Target, an HNH endonuclease or one domain of it: MIGECPLCHRWLPLERHHIFGGSCRRKSEQYGLVIGLCHWCHNEPPHGAHHNAQTALALHQYGQRKWMEEQGGTIDDFRREFGRNYL

Starting binder, a nanobody: QVQLQESGGGLVQAGGSLRLSCAASGSIAGIFVMGWYRQAPGKLRELVAAINLLGRPYYADSVKGRFTISRDNAKNTVYLQMNSLKAEDTAVYYCNASVIAGFLRINYWGQGTQVTVSS

Backbone model:
Amino acid sequence: MIGECPLCHRWLPLERHHIFGGSCRRKSEQYGLVIGLCHWCHNEPPHGAHHNAQTALALHQYGQRKWMEEQGGTIDDFRREFGRNYL
Amino acid sequence: QVQLQESGGGLVQAGGSLRLSCAASGSIAGIFVMGWYRQAPGKLRELVAAINLLGRPYYADSVKGRFTISRDNAKNTVYLQMNSLKAEDTAVYYCNASVIAGFLRINYWGQGTQVTVSS
Repeated sequence: MIGECPLCHRWLPLERHHIFGGSCRRKSEQYGLVIGLCHWCHNEPPHGAHHNAQTALALHQYGQRKWMEEQGGTIDDFRREFGRNYL
Repeated sequence: QVQLQESGGGLVQAGGSLRLSCAASGSIAGIFVMGWYRQAPGKLRELVAAINLLGRPYYADSVKGRFTISRDNAKNTVYLQMNSLKAEDTAVYYCNASVIAGFLRINYWGQGTQVTVSS
């Protein structure tokens, strides 16, 4: 699917990025914490979410704030559900 | 759910400057991108500048070097500094905030502010 990448603003094919990966991948899907990123911003060095700690942290913090607002949860609620606090 | 309040428009002579502001309120945690669009009479609304939550900006070619977008995440406010204004910049400027849901962008819009550049 072609769309505007929210990280680089270019119109490119978008890939699904689960904001919380690994053991939390299913929870990201469950809560709709998935965003479309172009290949460059998703998985390409040096700026991609999988290759850049600053980008990854920003996306994790975005996902945590979004979850907390939507679920009415605290930081402790998020930590119980996702295993860590990113804020 | 997202409310956008714009300010800073007005009448200015060519070569002059204006600074637009837009504050977001409501359900703001999901906002990923904020920006400015403009629409002149008889023309389509066009993207002017955008900025994401990492502070990475985008500018339309017609405004590069003249306009600067910035974002204060603590105040949930985006600014557009417009320098070296030209008659072609005359338009209604709309603040935009985008919430990202998978591949979908959900856009919220301000009511618009008029910018008029006289020669």

The site spans the target's loop residues M1, P6, L7 and L14, strand residues including E4, H9 and V34 to G36, and a helical face from T55 to E70. Numbering runs sequentially along each chain, not by an antibody scheme. All structures and outcomes here are computed, not measured. Swaps are always in the binder, and the residues they touch are the target's.

In the first round, L53 and Y58 in CDR2 rest on the target's A58/Y62 and H9 respectively, and I100 in CDR3 on P6 and I35. Do L53R, Y58F and I100L give the target a stronger partner than the starting design? No, a far weaker one is predicted. No reliable pose emerges, so the cause cannot be traced to one swap.

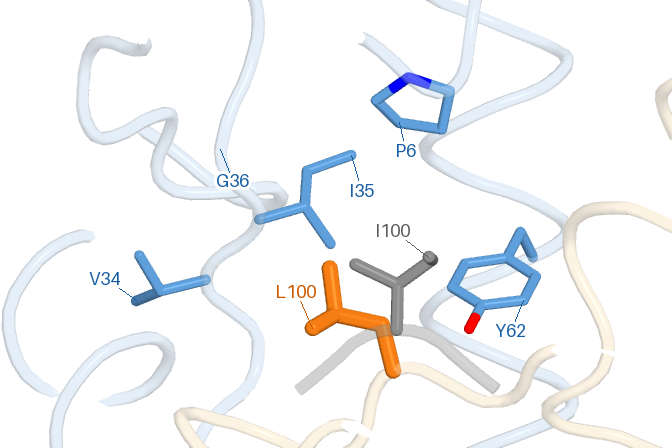
I100L overlaid on the earlier pose near target P6, I35 and Y62, with the old side chain gray, the new one orange and target residues blue. Only one of the repeated predictions is pictured each time, with dashes for its possible hydrogen bonds; the text counts only contacts that most of the models share.

Does Y58V alone, replacing the ring against H9, leave binding better or worse? Better, by prediction, and it is carried forward. Valine still meets H9, while binder R56 loses its hydrogen bond to the L7 backbone. A compact side chain seems sufficient here, though the contacts do not explain the gain.

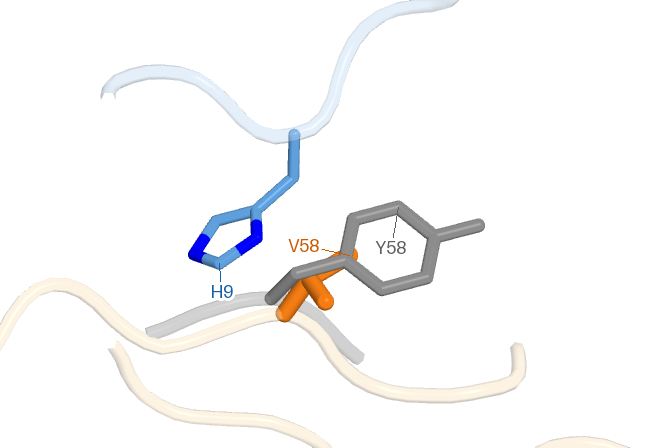
Y58V beside target H9.

In CDR1, the I28 and A29 backbones hydrogen-bond to E69, and A29 lies against R65 and E69. CDR3's F103 covers M1, L14, E15, R16 and G36. Do I28A, A29L and F103L make association less stable? Yes, in the model. A28 only grazes E69, L29 loses R65, and L103 reaches just L14 and R16. Any of these losses could contribute.

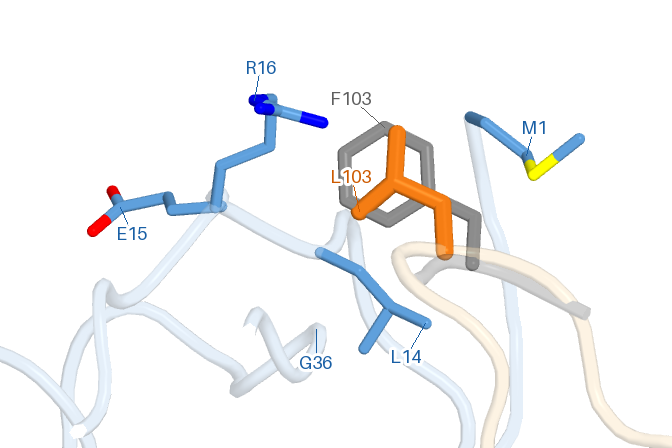
F103L with target M1, L14, E15, R16 and G36.

CDR1's G30 makes a backbone hydrogen bond to Y62, and CDR2's L54 rests on L7 and A58. Do G30I and L54Y help or harm? They harm predicted binding greatly. The pose is uncertain, so crowding by either larger side chain is only a guess.

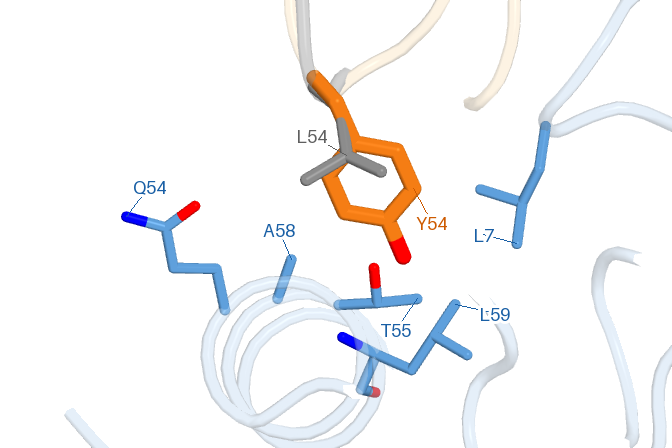
L54Y overlaid on the earlier pose near target L7, T55 and A58.

With the same Y62 bond and L7/A58 contacts at stake, do G30T and L54R make a stronger binder, a weaker one or no change? A far weaker one is predicted, again with no dependable pose. Arginine may suit leucine's nonpolar surroundings poorly, but it is not tested alone.

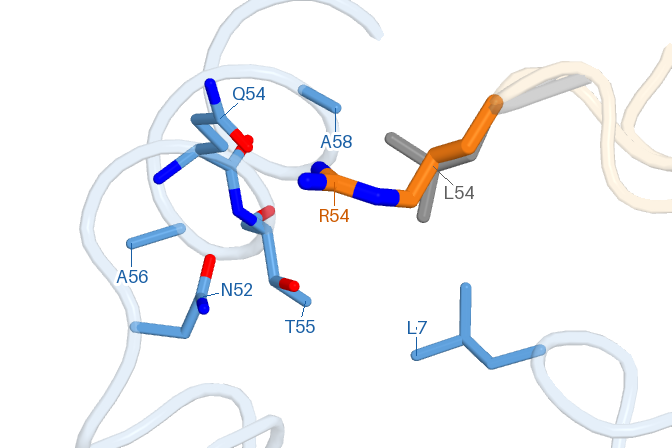
L54R overlaid on the earlier pose near target L7, T55 and A58.

G30 bonds to Y62, while in CDR2 I51 grazes H9 and V58 sits against it. Is the version with G30L, I51V and V58N a better binder than the best design so far? No, it is computed to be far poorer. The pose shifts, L30 touches Y62 without the hydrogen bond, and neither V51 nor N58 holds a contact. Binder A29 and F32 also lose helix contacts, suggesting a loosened CDR1.

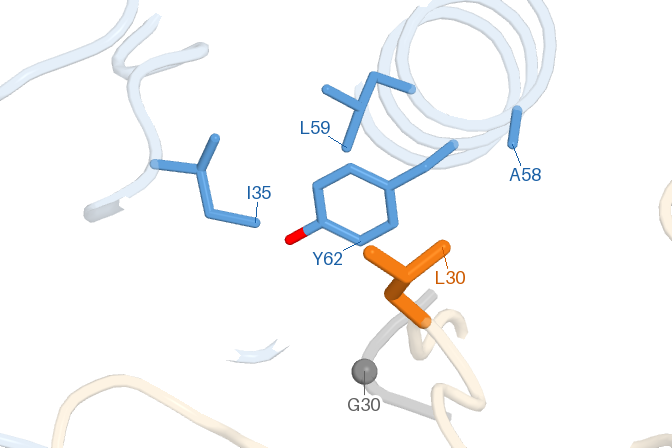
G30L near target A58, L59 and Y62, with the old binder overlaid on the new pose.

CDR1's F32 nestles among P6, L7, L59 and Y62. Does F32W give the target a stronger partner? No, a far weaker one is expected. Tryptophan keeps those neighbors and adds a hydrogen bond to the P6 backbone, but binder V33 and I100 both lose P6. The larger ring may disturb the surrounding fit.

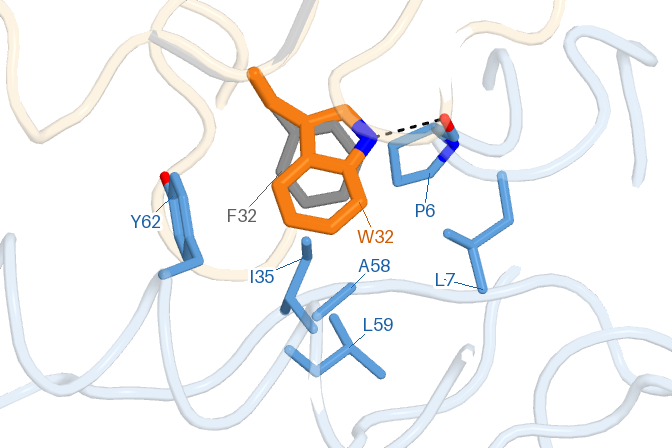
F32W among target P6, L7, L59 and Y62.

CDR1's I31 only brushes Y62. Does I31M leave binding better or worse? Worse, the model says. Methionine also brushes Y62, while binder I100 loses P6, so the effect may be indirect.

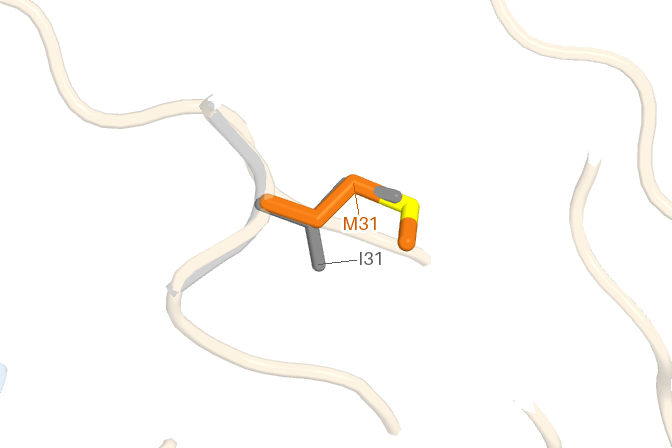
I31M, with no target residue close enough to draw.

A29 meets R65 and E69, G30 bonds to Y62, and CDR3's R105 forms a salt bridge with E4. Do A29M, G30S and R105F make association less stable? Yes, by prediction. M29 and S30 keep the old contacts, while F105 lies against E4 and P6. The lost charge pair is a plausible cause, though it is not isolated.

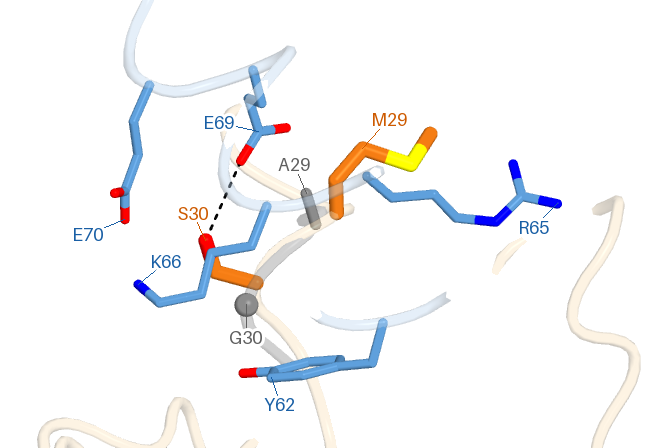
A29M and G30S beside target Y62, R65 and E69.

I28 bonds to E69, I31 skims Y62, and F103 covers the patch around L14. Do I28S, I31N and F103V help or harm? They do great harm to modelled binding. All three reduce nonpolar surface, but without a trustworthy pose the reason stays open.

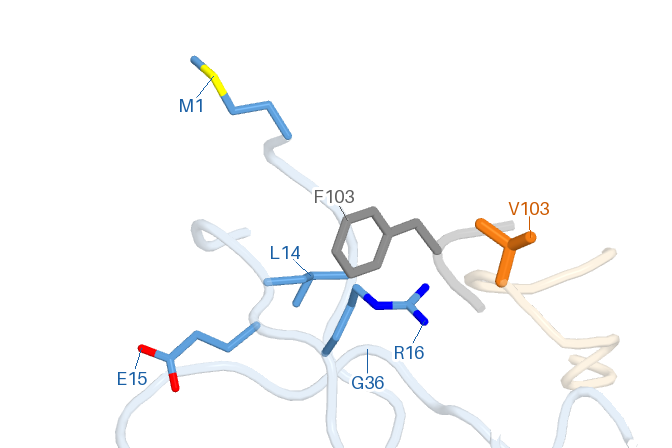
F103V with target M1, L14, E15, R16 and G36.

CDR1's G26 lies at the fringe of E69, and CDR3's G102 pairs backbone to backbone with V34 and G36. Do G26N and G102F make a stronger binder, a weaker one or no change? A far weaker one, as computed. N26 stays peripheral. F102 lies against R16 and V34 but loses the G36 bond, and binder I28 and A29 lose their bonds to E69. Either glycine may allow a backbone shape that larger residues resist.

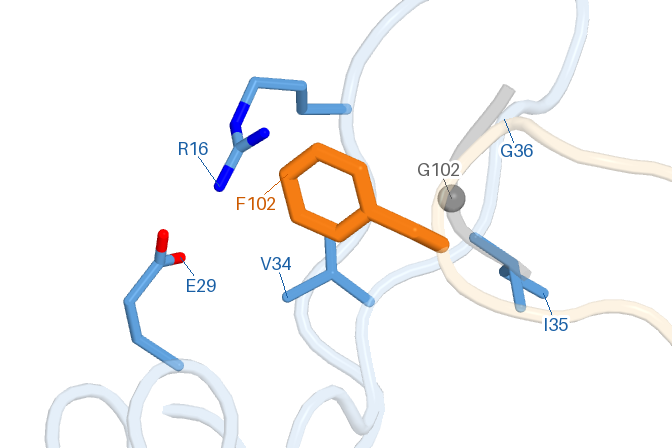
G102F near target R16, V34 and G36.

CDR2's P57 hardly reaches H9. Is the P57I version a better binder? No, it is predicted to be far poorer. The contacts look unchanged and offer no explanation, though proline may help hold the loop's shape.

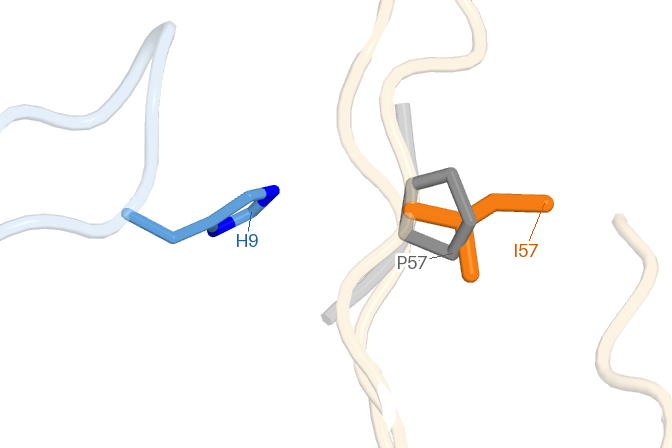
P57I near target H9.

I28 bonds to E69, G30 bonds to Y62, and F103 spans M1, L14 to R16, and G36. Do I28V, G30T and F103Y give the target a stronger partner? No, a roughly equivalent one is predicted, and the swaps are not kept. Binder positions 28 and 29 lose their E69 bonds, but S27 gains contact there. T30 keeps the Y62 bond and adds K66, and Y103 loses only E15. Gains may offset losses, and threonine's acceptability here casts more suspicion on the earlier L54R.

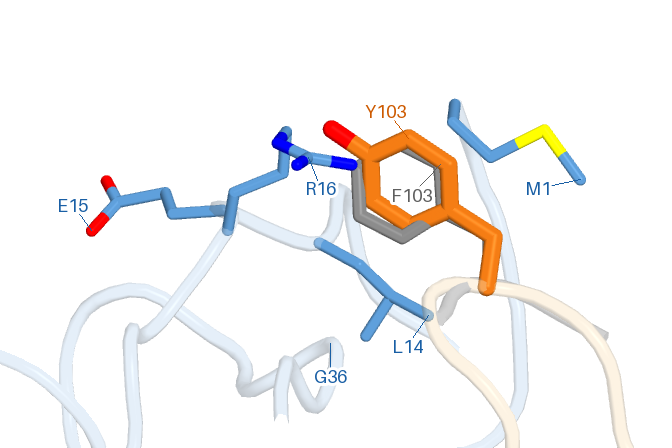
F103Y with target M1, L14, E15, R16 and G36.

Does G26S alone, at the edge of E69, leave binding better or worse? Far worse, in the prediction. Serine makes no lasting contact, and binder I28 loses its E69 bond. That bond also vanished in the round with G26N, suggesting that glycine helps position CDR1.

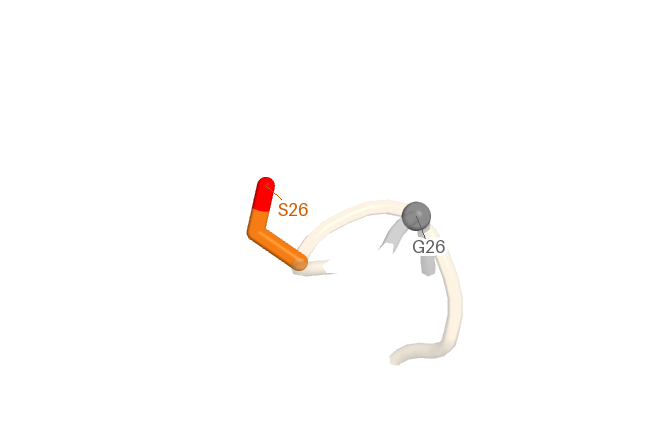
G26S with the old binder overlaid on the new pose and no target residue close enough to draw.

In CDR3, V99 has no steady partner and A101 just skims V34. Do V99Y and A101R make association less stable? No, it is modelled as more stable, and both swaps are carried forward. Y99 lies against K66 and hydrogen-bonds to E70, while R101 still only skims V34. Tyrosine's reach and hydroxyl offer the likelier explanation, although the swaps are not tested separately.

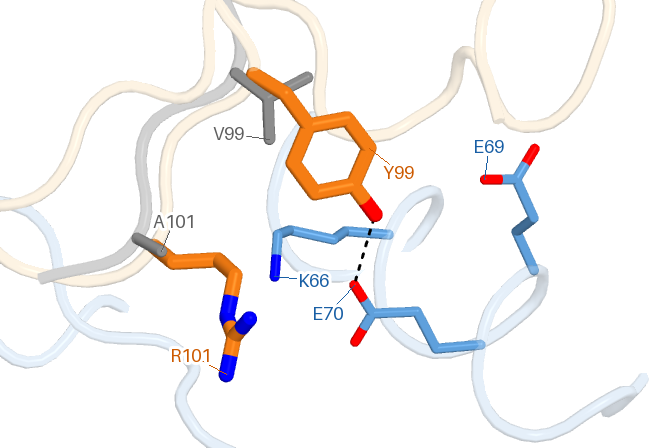
V99Y and A101R, with target K66, E69 and E70.

F32 now touches P6, L7, I35, L59 and Y62. Does F32A help or harm? It harms predicted binding. Alanine retains only Y62, and new contacts from binder N52 and L53 do not appear to compensate. Together with F32W, this suggests a hydrophobic pocket sized for phenylalanine.

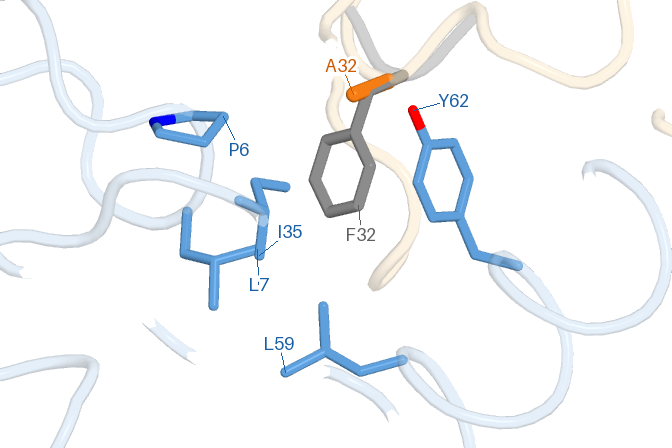
F32A among target P6, L7, I35, L59 and Y62.

CDR1's V33 sits against P6 and H9. Does V33M make a stronger binder, a weaker one or no change? A weaker one is expected. Methionine keeps both partners, while binder L53 gains A58 and L54 loses T55. These small shifts give no clear reason.

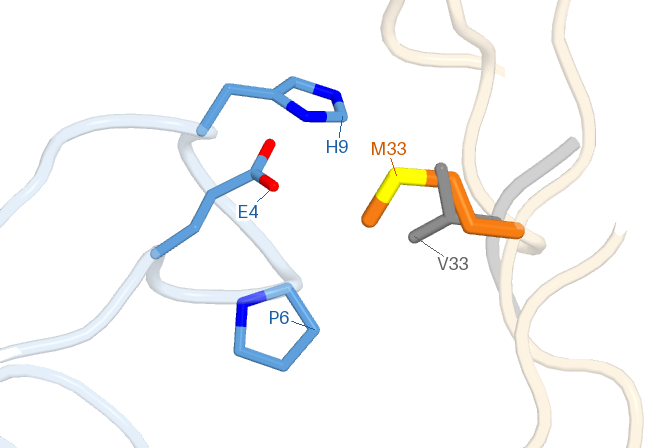
V33M near target E4, P6 and H9.

L53 rests on Y62, I100 on P6 and I35, and F103 on the patch around L14. Is the version with L53I, I100P and F103I a better binder than the best design so far? Yes, by prediction, and all three are kept. I53 keeps Y62, P100 keeps only I35, I103 loses only E15, and binder L104 gains M1. Proline may stiffen CDR3, but neither the contacts nor this combined change establish which swap helps.

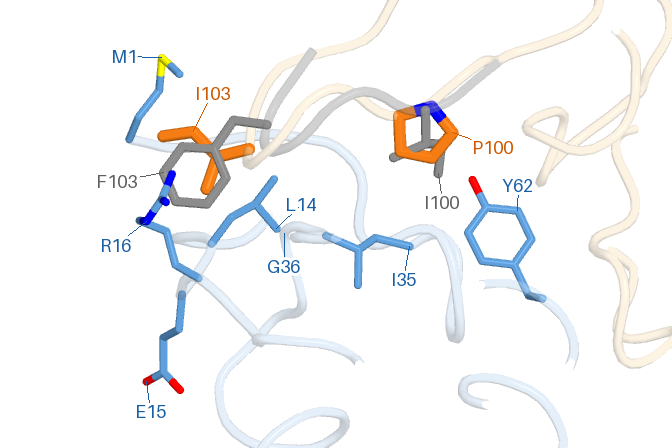
F103I and I100P with target M1, L14, R16, I35 and G36.

The best design overall carries L53I, Y58V, V99Y, I100P, A101R and F103I. It is predicted to bind far better than the start, with a confidently modelled interface.

Final binder: QVQLQESGGGLVQAGGSLRLSCAASGSIAGIFVMGWYRQAPGKLRELVAAINILGRPVYADSVKGRFTISRDNAKNTVYLQMNSLKAEDTAVYYCNASYPRGILRINYWGQGTQVTVSS

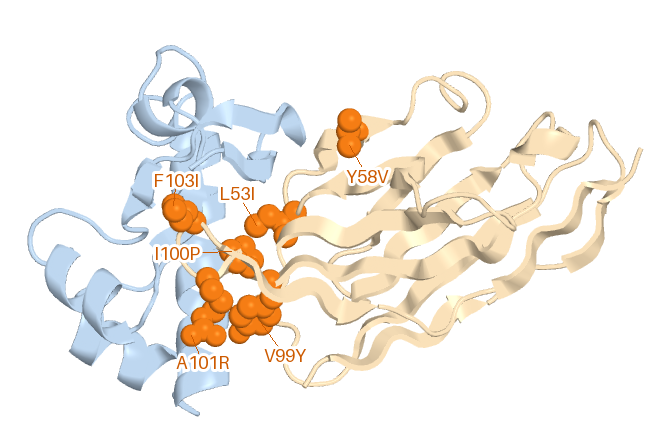
The final complex, with the target pale blue, the binder pale orange and side chains that differ from the start as orange spheres.

The predictions favor a close hydrophobic fit around the target's P6, L7, I35 and Y62, with binder F32 at the center and V33, I53, L54 and P100 around it. They favor compact valine at binder position 58 against H9, and accept isoleucine or an aromatic ring at 103 over M1, L14 and R16. The preferred design's polar contacts include Y99 to target E70, R105 to E4, N52 to the P6 and L7 backbones, and backbone bonds from CDR1 to Y62 and E69 and from G102 to V34 and G36.

The predictions argue against tryptophan or alanine at binder position 32, methionine at 31 or 33, and replacing G26 or P57, little as those two touch the target. Bulky residues at 30, 54 and 102 also look risky, though that evidence comes only from combined swaps.